# Mutating a minibinder against a DJ-1/PfpI family protein

The target was a DJ-1/PfpI family protein from Pseudomonas viridiflava.

Target sequence: SLHKLDLLVVCGGYRTALKADTGLNDLLQAAAEQSVMLAGLWNGAWFLGSAGLLDGYRCALHPEHRPALAEICRDAQATSEAFVIDRDRLTASSPAGAFHMALEWIGSLHGKA

Starting binder sequence: PPERRRLTILTIAIDEDGRRSLVTIVVEPDSTVTIERSNAPAAIIRDPRGRPVLRIALPGVPLADAERAGRETDVPVPVYN

Structure prediction before any mutation:
């Protein structure tokens, strides 16, 4: 059940086809409606954008995939940062960025060790 | 400060064919990280000091290779994942 989640992450790689996925979109939208934090790793930001969940947010996305995001989500503000945490959306453009993103998010909830 | 609590993270990895793999990751109040279920992409989760604490296998990575990487060295997640 989605209400038990603190964070829902979508992770794609270089080989992942950037195609709309109605089932995934429905899941992401349902999670957002229940105030679950959403993250996109590597190509995952594209899937968040495809679900309409990045409008007005800053995000991190690999430069190679930024044009594809712009085609489907004109109000997303893709950056060159390794990761971005913007309110209830978290994105990372690389595996290292994703790890640092996770540490920052966990640290904000548990206090930094 | 807010009371620390158990955190539950669901990761959905999408391979080149659009197939989904799911990993549930749990972070305990003492920041210990565990995996409850994995058939999913490899990632390296690090503690606040940067030490590797977790490896998650990527789609298409043989289990033996993922297990070896997790026990012997940091193996970065492939760029072409």
């Amino acid at each position: 059940s989605l209400h038990k989640l603190d964070l829902l992450v979508v992770c794609g790689g270089y080989r992942t086809a950037l195609k709309a996925d109605t089932g995934l979109n429905d899941l992401l939208q349902a999670a957002a409606e229940q105030s679950v934090m959403l993250a996109g790793l590597w190509n995952g930001a594209w899937f968040l954008g495809s679900a309409g969940l990045l409008d007005g947010y800053r995000c991190a996305l690999h430069p190679e995939h930024r044009p594809a995001l712009a085609e489907i989500c004109r109000d997303a503000q893709a950056t060159s940062e390794a990761f971005v945490i913007d309110r209830d959306r978290l994105t990372a453009s690389s595996p290292a960025g994703a790890f640092h993103m996770a540490l920052e998010w966990i640290g904000s909830l548990h206090g930094k060790a | 400060p807010p009371e620390r609590r158990r955190l539950t993270i669901l990761t959905i990895a999408i391979d080149e064919d659009g197939r989904r793999s799911l990993v549930t990751i749990v972070v305990e109040p003492d920041s210990t990280v565990t995996i409850e279920r994995s058939n999913a992409p490899a990632a390296i989760i690090r503690d606040p000091r940067g030490r590797p604490v977790l490896r998650i296998a990527l789609p298409g990575v043989p289990l033996a290779d993922a297990e070896r990487a997790g026990r012997e060295t940091d193996v970065p997640v492939p760029v072409y994942n």

All structures and binding outcomes described here were predicted by computation, and none was measured.

Step 1. Together, L7M, I9V and N81V ranked far worse than the starting sequence, which remained the parent sequence. In the binder's first strand, Leu7 had rested against target Asp6, Trp105, Leu109 and His110, and Ile9 against target Leu7 and Trp105; the terminal Asn81 had no steady partner. The variant could not be placed reliably. Disturbed strand packing was a plausible cause, although no single mutation could be blamed.

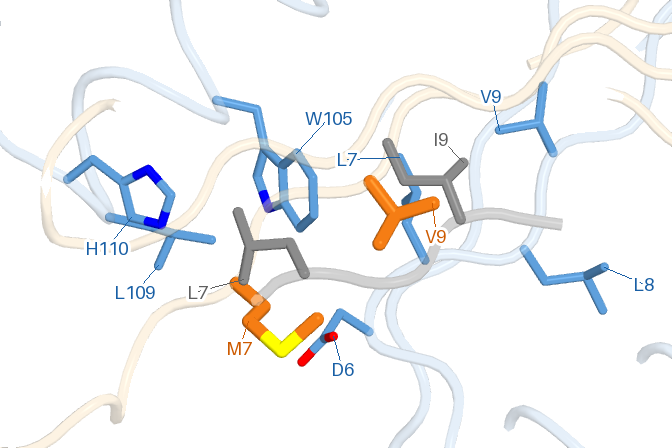
L7M and I9V on the parent's pose near target Asp6, Leu7, Trp105, Leu109 and His110, with old side chains gray, new ones orange and target residues blue. Only one of the repeated predictions is pictured each time, with dashes for its possible hydrogen bonds; a bond that most other predictions lack is treated as absent in the text.

Step 2. R6A left predicted binding about the same and was not kept. Arginine and alanine at this loop position both only grazed target Asp6, suggesting that the long side chain contributed little. The pose shifted, bringing binder Leu54 against target Ser1.

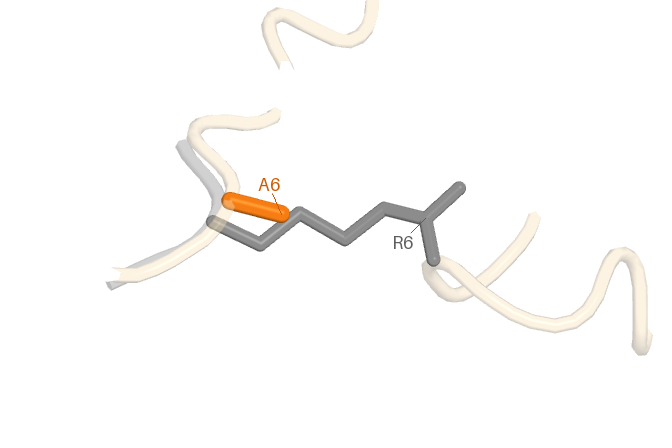
R6A, with no target residue near enough to draw.

Step 3. The combination of R4T, P29S and P48Y was predicted to impair binding and was discarded. Of these loop residues, Arg4 had lain against target His110 and hydrogen-bonded to its backbone, Pro29 had brushed the same histidine, and Pro48 had made no lasting contact. Losing Arg4 may have mattered, but the variant gave no dependable pose to examine.

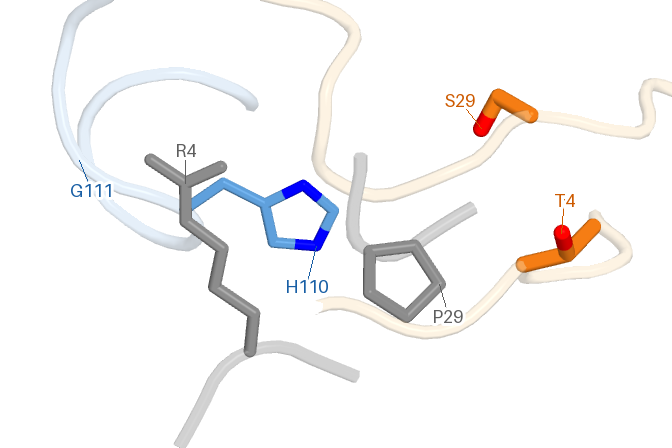
R4T and P29S on the parent's pose, beside target His110 and Gly111.

Step 4. L7E ranked far worse, and the parent sequence stood. The binder's leucine had nestled among target Asp6, Trp105, Leu109 and His110, whereas the glutamate variant had no convincing placement. A carboxylate was probably ill suited to a largely nonpolar patch bordered by an aspartate.

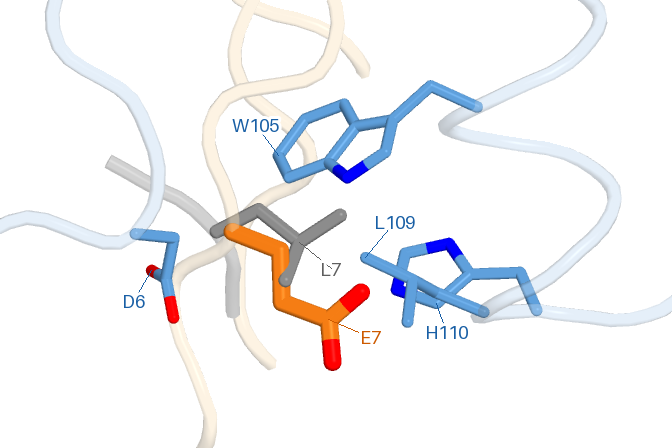
L7E on the parent's pose, with target Asp6, Trp105, Leu109 and His110.

Step 5. T11V was predicted to improve binding and entered the parent sequence. Both side chains leaned on target Val9 from the first strand, but the pose shifted and binder Val53 met target Pro95. Valine keeps threonine's strand-favoring branched shape while exchanging a hydroxyl for a methyl, which likely suited the nonpolar neighbor.

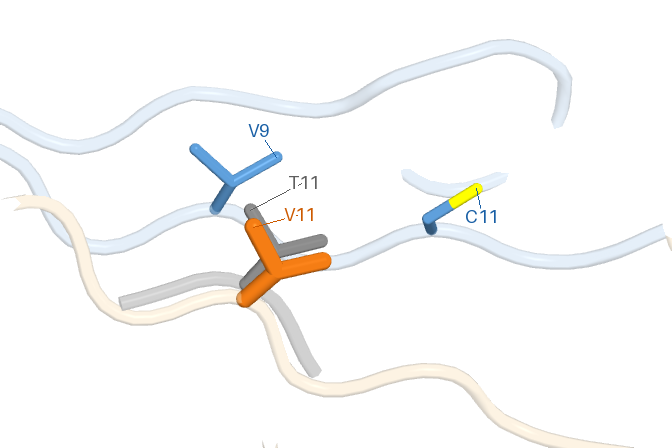
T11V beside target Val9 and Cys11.

Step 6. I12A was expected to hurt and was not adopted. This first-strand position kept its backbone hydrogen bonds to target Val9 and Cys11 but lost its packing against target Leu8 and Leu24, and the pose moved. Alanine was presumably too short to fill the space between those leucines.

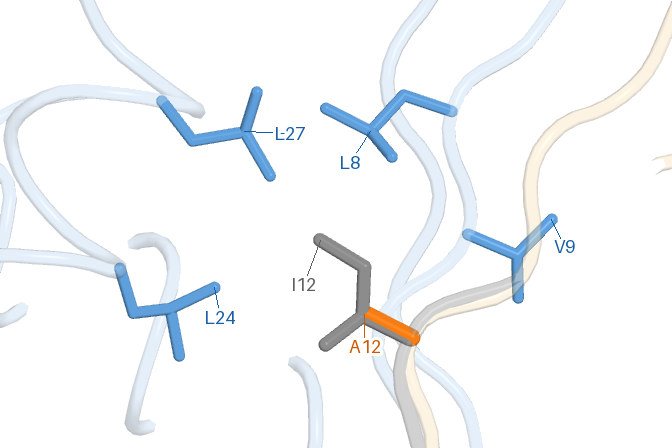
I12A with target Leu8, Val9, Leu24 and Leu27.

Step 7. With I14V, L22E and P78L, the design ranked better and became the parent sequence. Val14, in the first strand, preserved isoleucine's backbone bonds to target Cys11 and Thr16 and its packing with Thr16 and Phe47. The other positions had lacked steady partners; now Glu22, in the second strand, skimmed target Leu27, and loop residue Leu78 rested on target Ala102. In the shifted pose, binder Asp15 gained a backbone bond to target Ala17, while Arg4 and Arg5 lost hydrogen bonds to target His110. Credit could not be assigned to any one mutation.

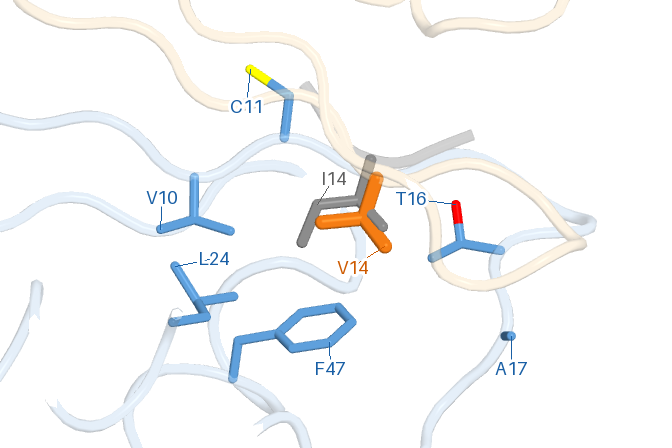
I14V among target Cys11, Thr16, Ala17 and Phe47.

Step 8. I9F, I12W and V75F together were predicted to impair binding severely and were dropped. Binder Ile9 had contacted target Leu7, Ile12 had met target Leu8 and Leu24, and Val75, in the sixth strand, had just reached target Pro95. No reliable pose emerged. The aromatic rings may have crowded the paired strands, but their separate effects were unknown.

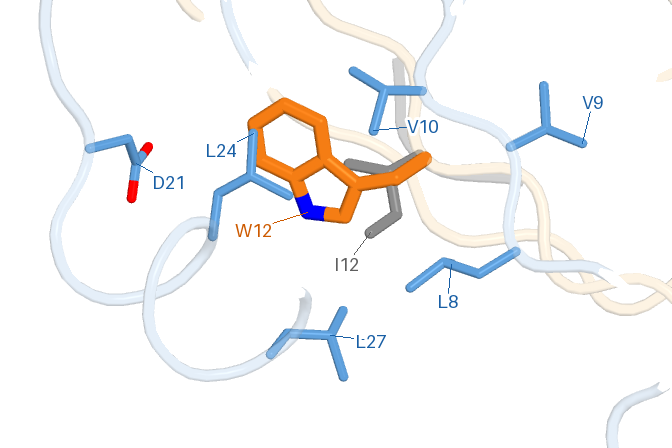
I12W with target Leu8, Val9, Asp21, Leu24 and Leu27.

Step 9. E16M ranked worse, so the glutamate stayed. From its loop, Glu16 had both lain against target Arg15 and formed a salt bridge with it. Methionine retained only the packing. Although contacts also changed elsewhere, the lost charge pair offered the simplest explanation.

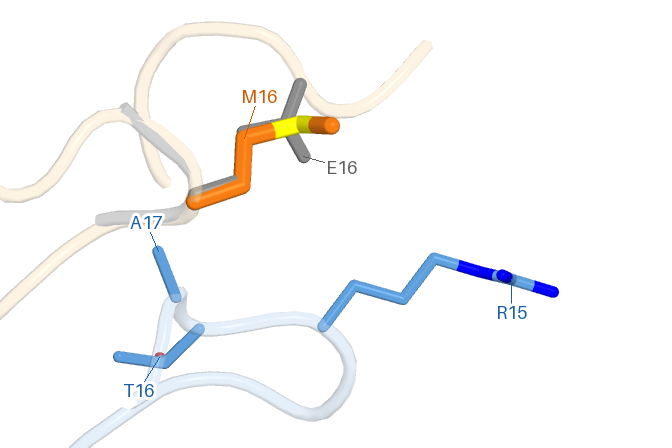
E16M beside target Arg15, Thr16 and Ala17.

Step 10. S31N was expected to help and was carried forward. Neither residue at this third-strand position touched the target consistently, so direct contacts did not explain the gain. Elsewhere, binder Arg51 and Pro76 settled against target Phe99, and Arg51 no longer sat near the like charge of target Arg15. These changes may have outweighed the loss of a backbone bond between binder Thr8 and target Leu7.

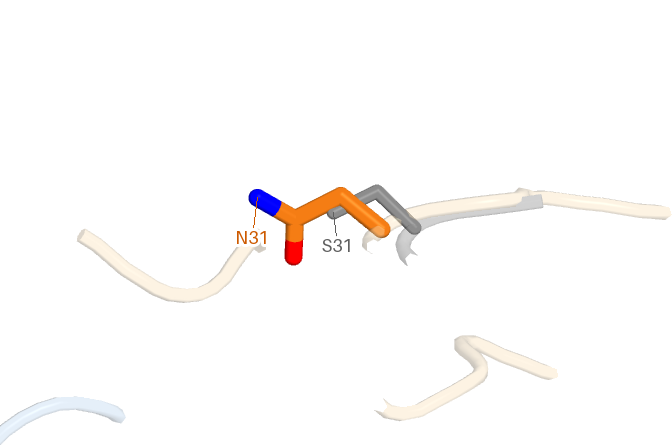
S31N, with no target residue within drawing distance.

Step 11. I12M made no appreciable difference to the ranking, and isoleucine was retained. Methionine preserved the backbone bonds and the packing against target Leu8 and Leu24, and also reached target Leu27. Taken with the alanine result, this suggested that the position needed a sizable nonpolar side chain, with little to gain from extra reach.

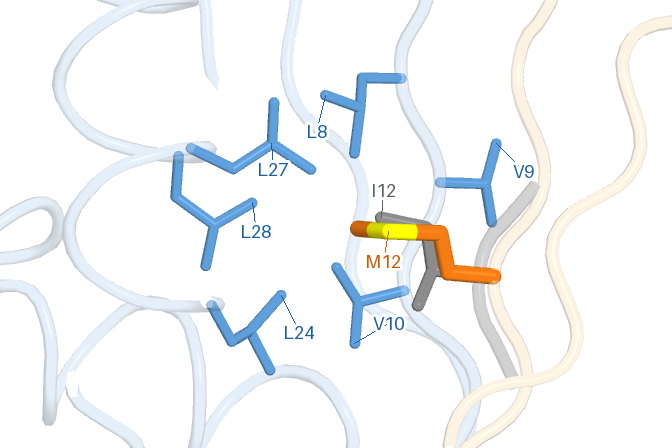
I12M among target Leu8, Leu24, Leu27 and Leu28.

Step 12. R51M ranked about level with the parent sequence and was set aside. Both side chains lay against target Phe99 from the binder's fifth strand, implying that this contact depended more on a long aliphatic stretch than on charge.

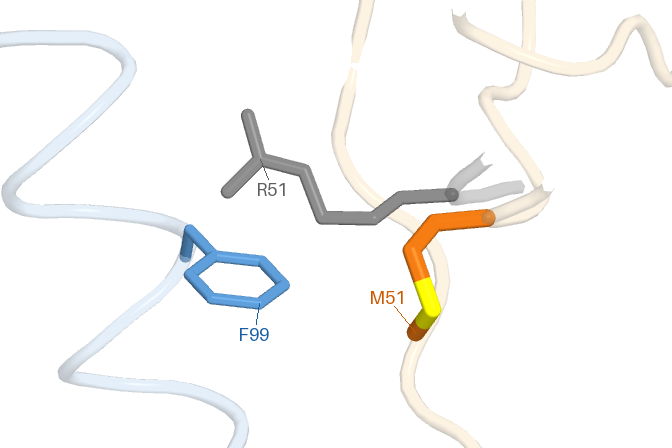
R51M beside target Phe99.

Step 13. V79K was expected to hurt greatly and was rejected. Valine, in the binder's final loop, had lightly touched target Ile106; lysine found no regular partner. The pose shifted, adding contacts at binder Leu7 and Thr8 but separating binder Asp15, Arg51 and Pro76 from target Ala17, Phe99 and Ala98, respectively. A charge near this nonpolar helix face may have unsettled the wider fit.

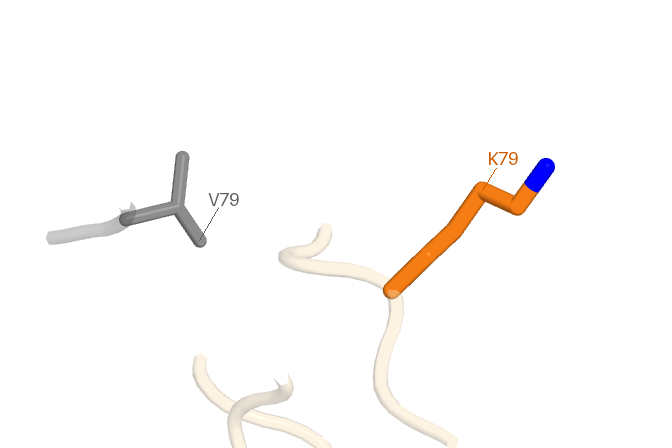
V79K, with the old binder overlaid on the new pose and no target residue close enough to draw.

Step 14. G18W was predicted to impair binding, and glycine remained. This second-strand residue had only brushed target Ala17 and Asp21. Tryptophan spread across target Thr16, Lys19, Asp21, Leu24 and Phe47 and hydrogen-bonded to the Ala17 backbone. However, the pose moved, and binder Ile12, Val14 and Asp15 lost their respective contacts with target Leu24, Phe47 and Ala17. The ring apparently made its contacts at the expense of more useful ones.

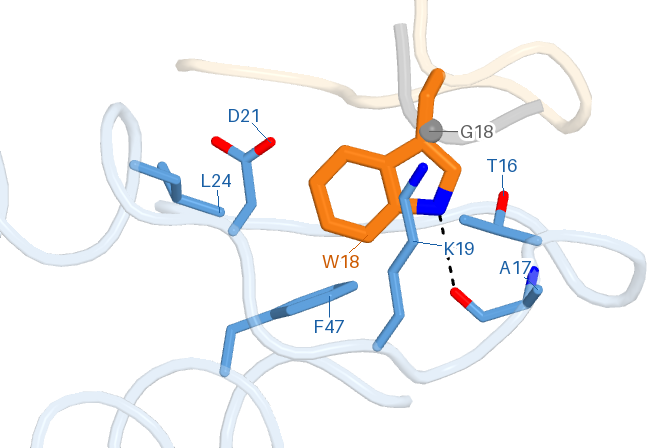
G18W with target Thr16, Ala17, Lys19, Asp21, Leu24 and Phe47.

Step 15. T8R was predicted to be roughly neutral and was not retained. Arginine kept this first-strand position's backbone hydrogen bonds to target Asp6 and added packing against target Lys4 and Leu5. The main chain therefore seemed to matter more here than the side chain.

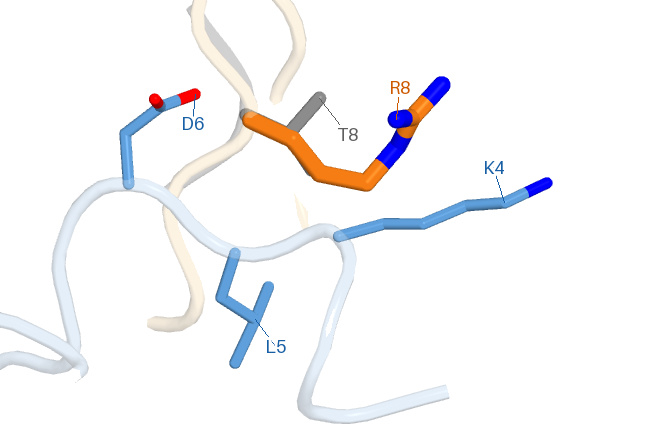
T8R beside target Lys4, Leu5 and Asp6.

Step 16. R5P ranked better and joined the parent sequence. The loop arginine had formed a salt bridge with target Asp6, whereas proline made only glancing contact with target Leu109; some first-strand contacts also lapsed. The contacts did not account for the gain, though proline may have stiffened the loop leading into the strand.

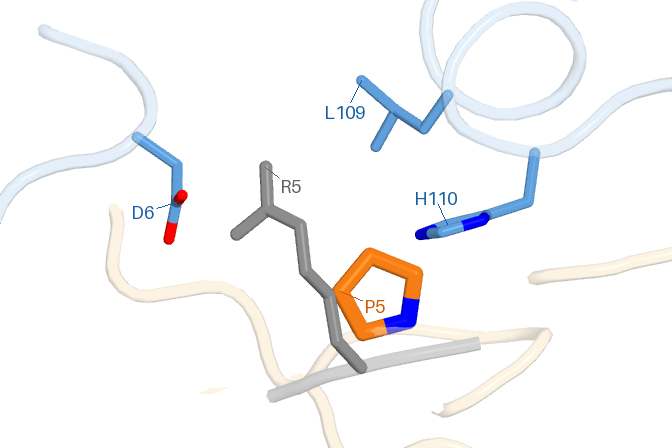
R5P with target Asp6, Leu109 and His110.

Step 17. E72T and L78P together were predicted to improve binding, and both loop mutations were kept. Position 72 had no persistent target contact before or after. Pro78, restoring the original residue, met target Ala102, Trp105 and Ile106 just as leucine had. Elsewhere, binder Leu7, Val11 and Val75 gained packing with target Trp105, Val9 and Leu41, respectively. A closer overall fit may have been responsible, but neither mutation was tested alone.

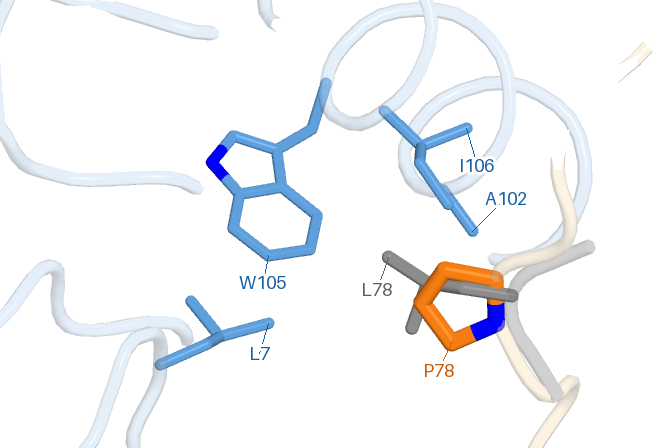
L78P near target Leu7, Ala102, Trp105 and Ile106.

Step 18. N81H left the ranking essentially unchanged, and the parent sequence stood. The terminal asparagine had made faint contact with target Leu103 and His110, while histidine held no steady contact, suggesting that this position contributed little.

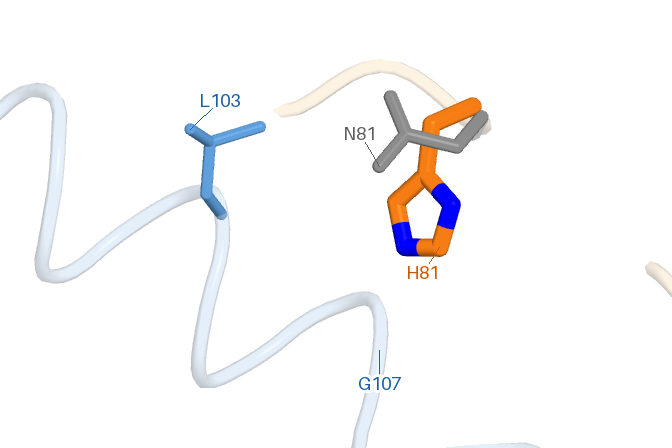
N81H near target Leu103 and Gly107.

The best design came from step 17 and differed from the start by R5P, T11V, I14V, L22E, S31N and E72T. It ranked far better than the starting sequence, and its interface was predicted with confidence.

Final binder sequence: PPERPRLTILVIAVDEDGRRSEVTIVVEPDNTVTIERSNAPAAIIRDPRGRPVLRIALPGVPLADAERAGRTTDVPVPVYN

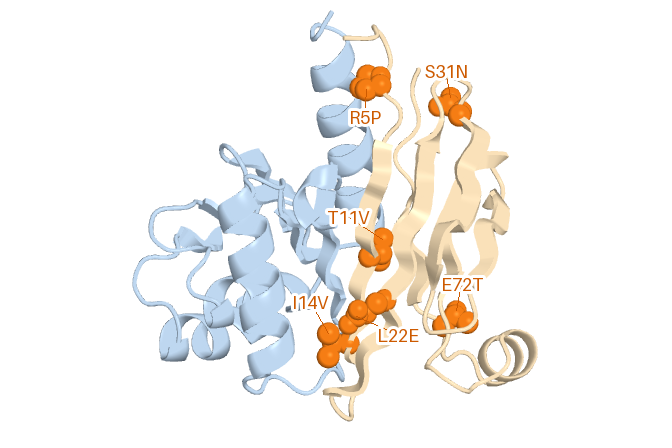
The final complex, with the target pale blue, the binder pale orange and side chains that differ from the start as orange spheres.

The predictions favored a binder whose first strand paired, through the backbones of residues 8, 10, 12 and 14, with target Asp6 to Cys11. Nonpolar side chains lined this pairing: leucine at position 7 against target Trp105 and Leu109, valine at 11 against target Val9, and isoleucine or methionine at 12 against target Leu8 and Leu24, supported by binder Ile9, Leu10 and Val14. Glutamate was preferred to methionine at 16, beside target Arg15, and binder Arg20, never varied, paired with target Asp21. Binder Arg51, Pro76, Pro78 and Tyr80 covered the target's helical face from Ala98 to His110, with methionine serving equally at 51. Proline at 5 and asparagine at 31 were also favored, for less evident reasons.

The predictions argued against glutamate at 7, lysine at 79, alanine at 12, tryptophan at 18, and simultaneous aromatic residues at 9, 12 and 75. Overall, they favored intact strand pairing and aliphatic side chains of fitting size, with new charges kept away from positions 7 and 79.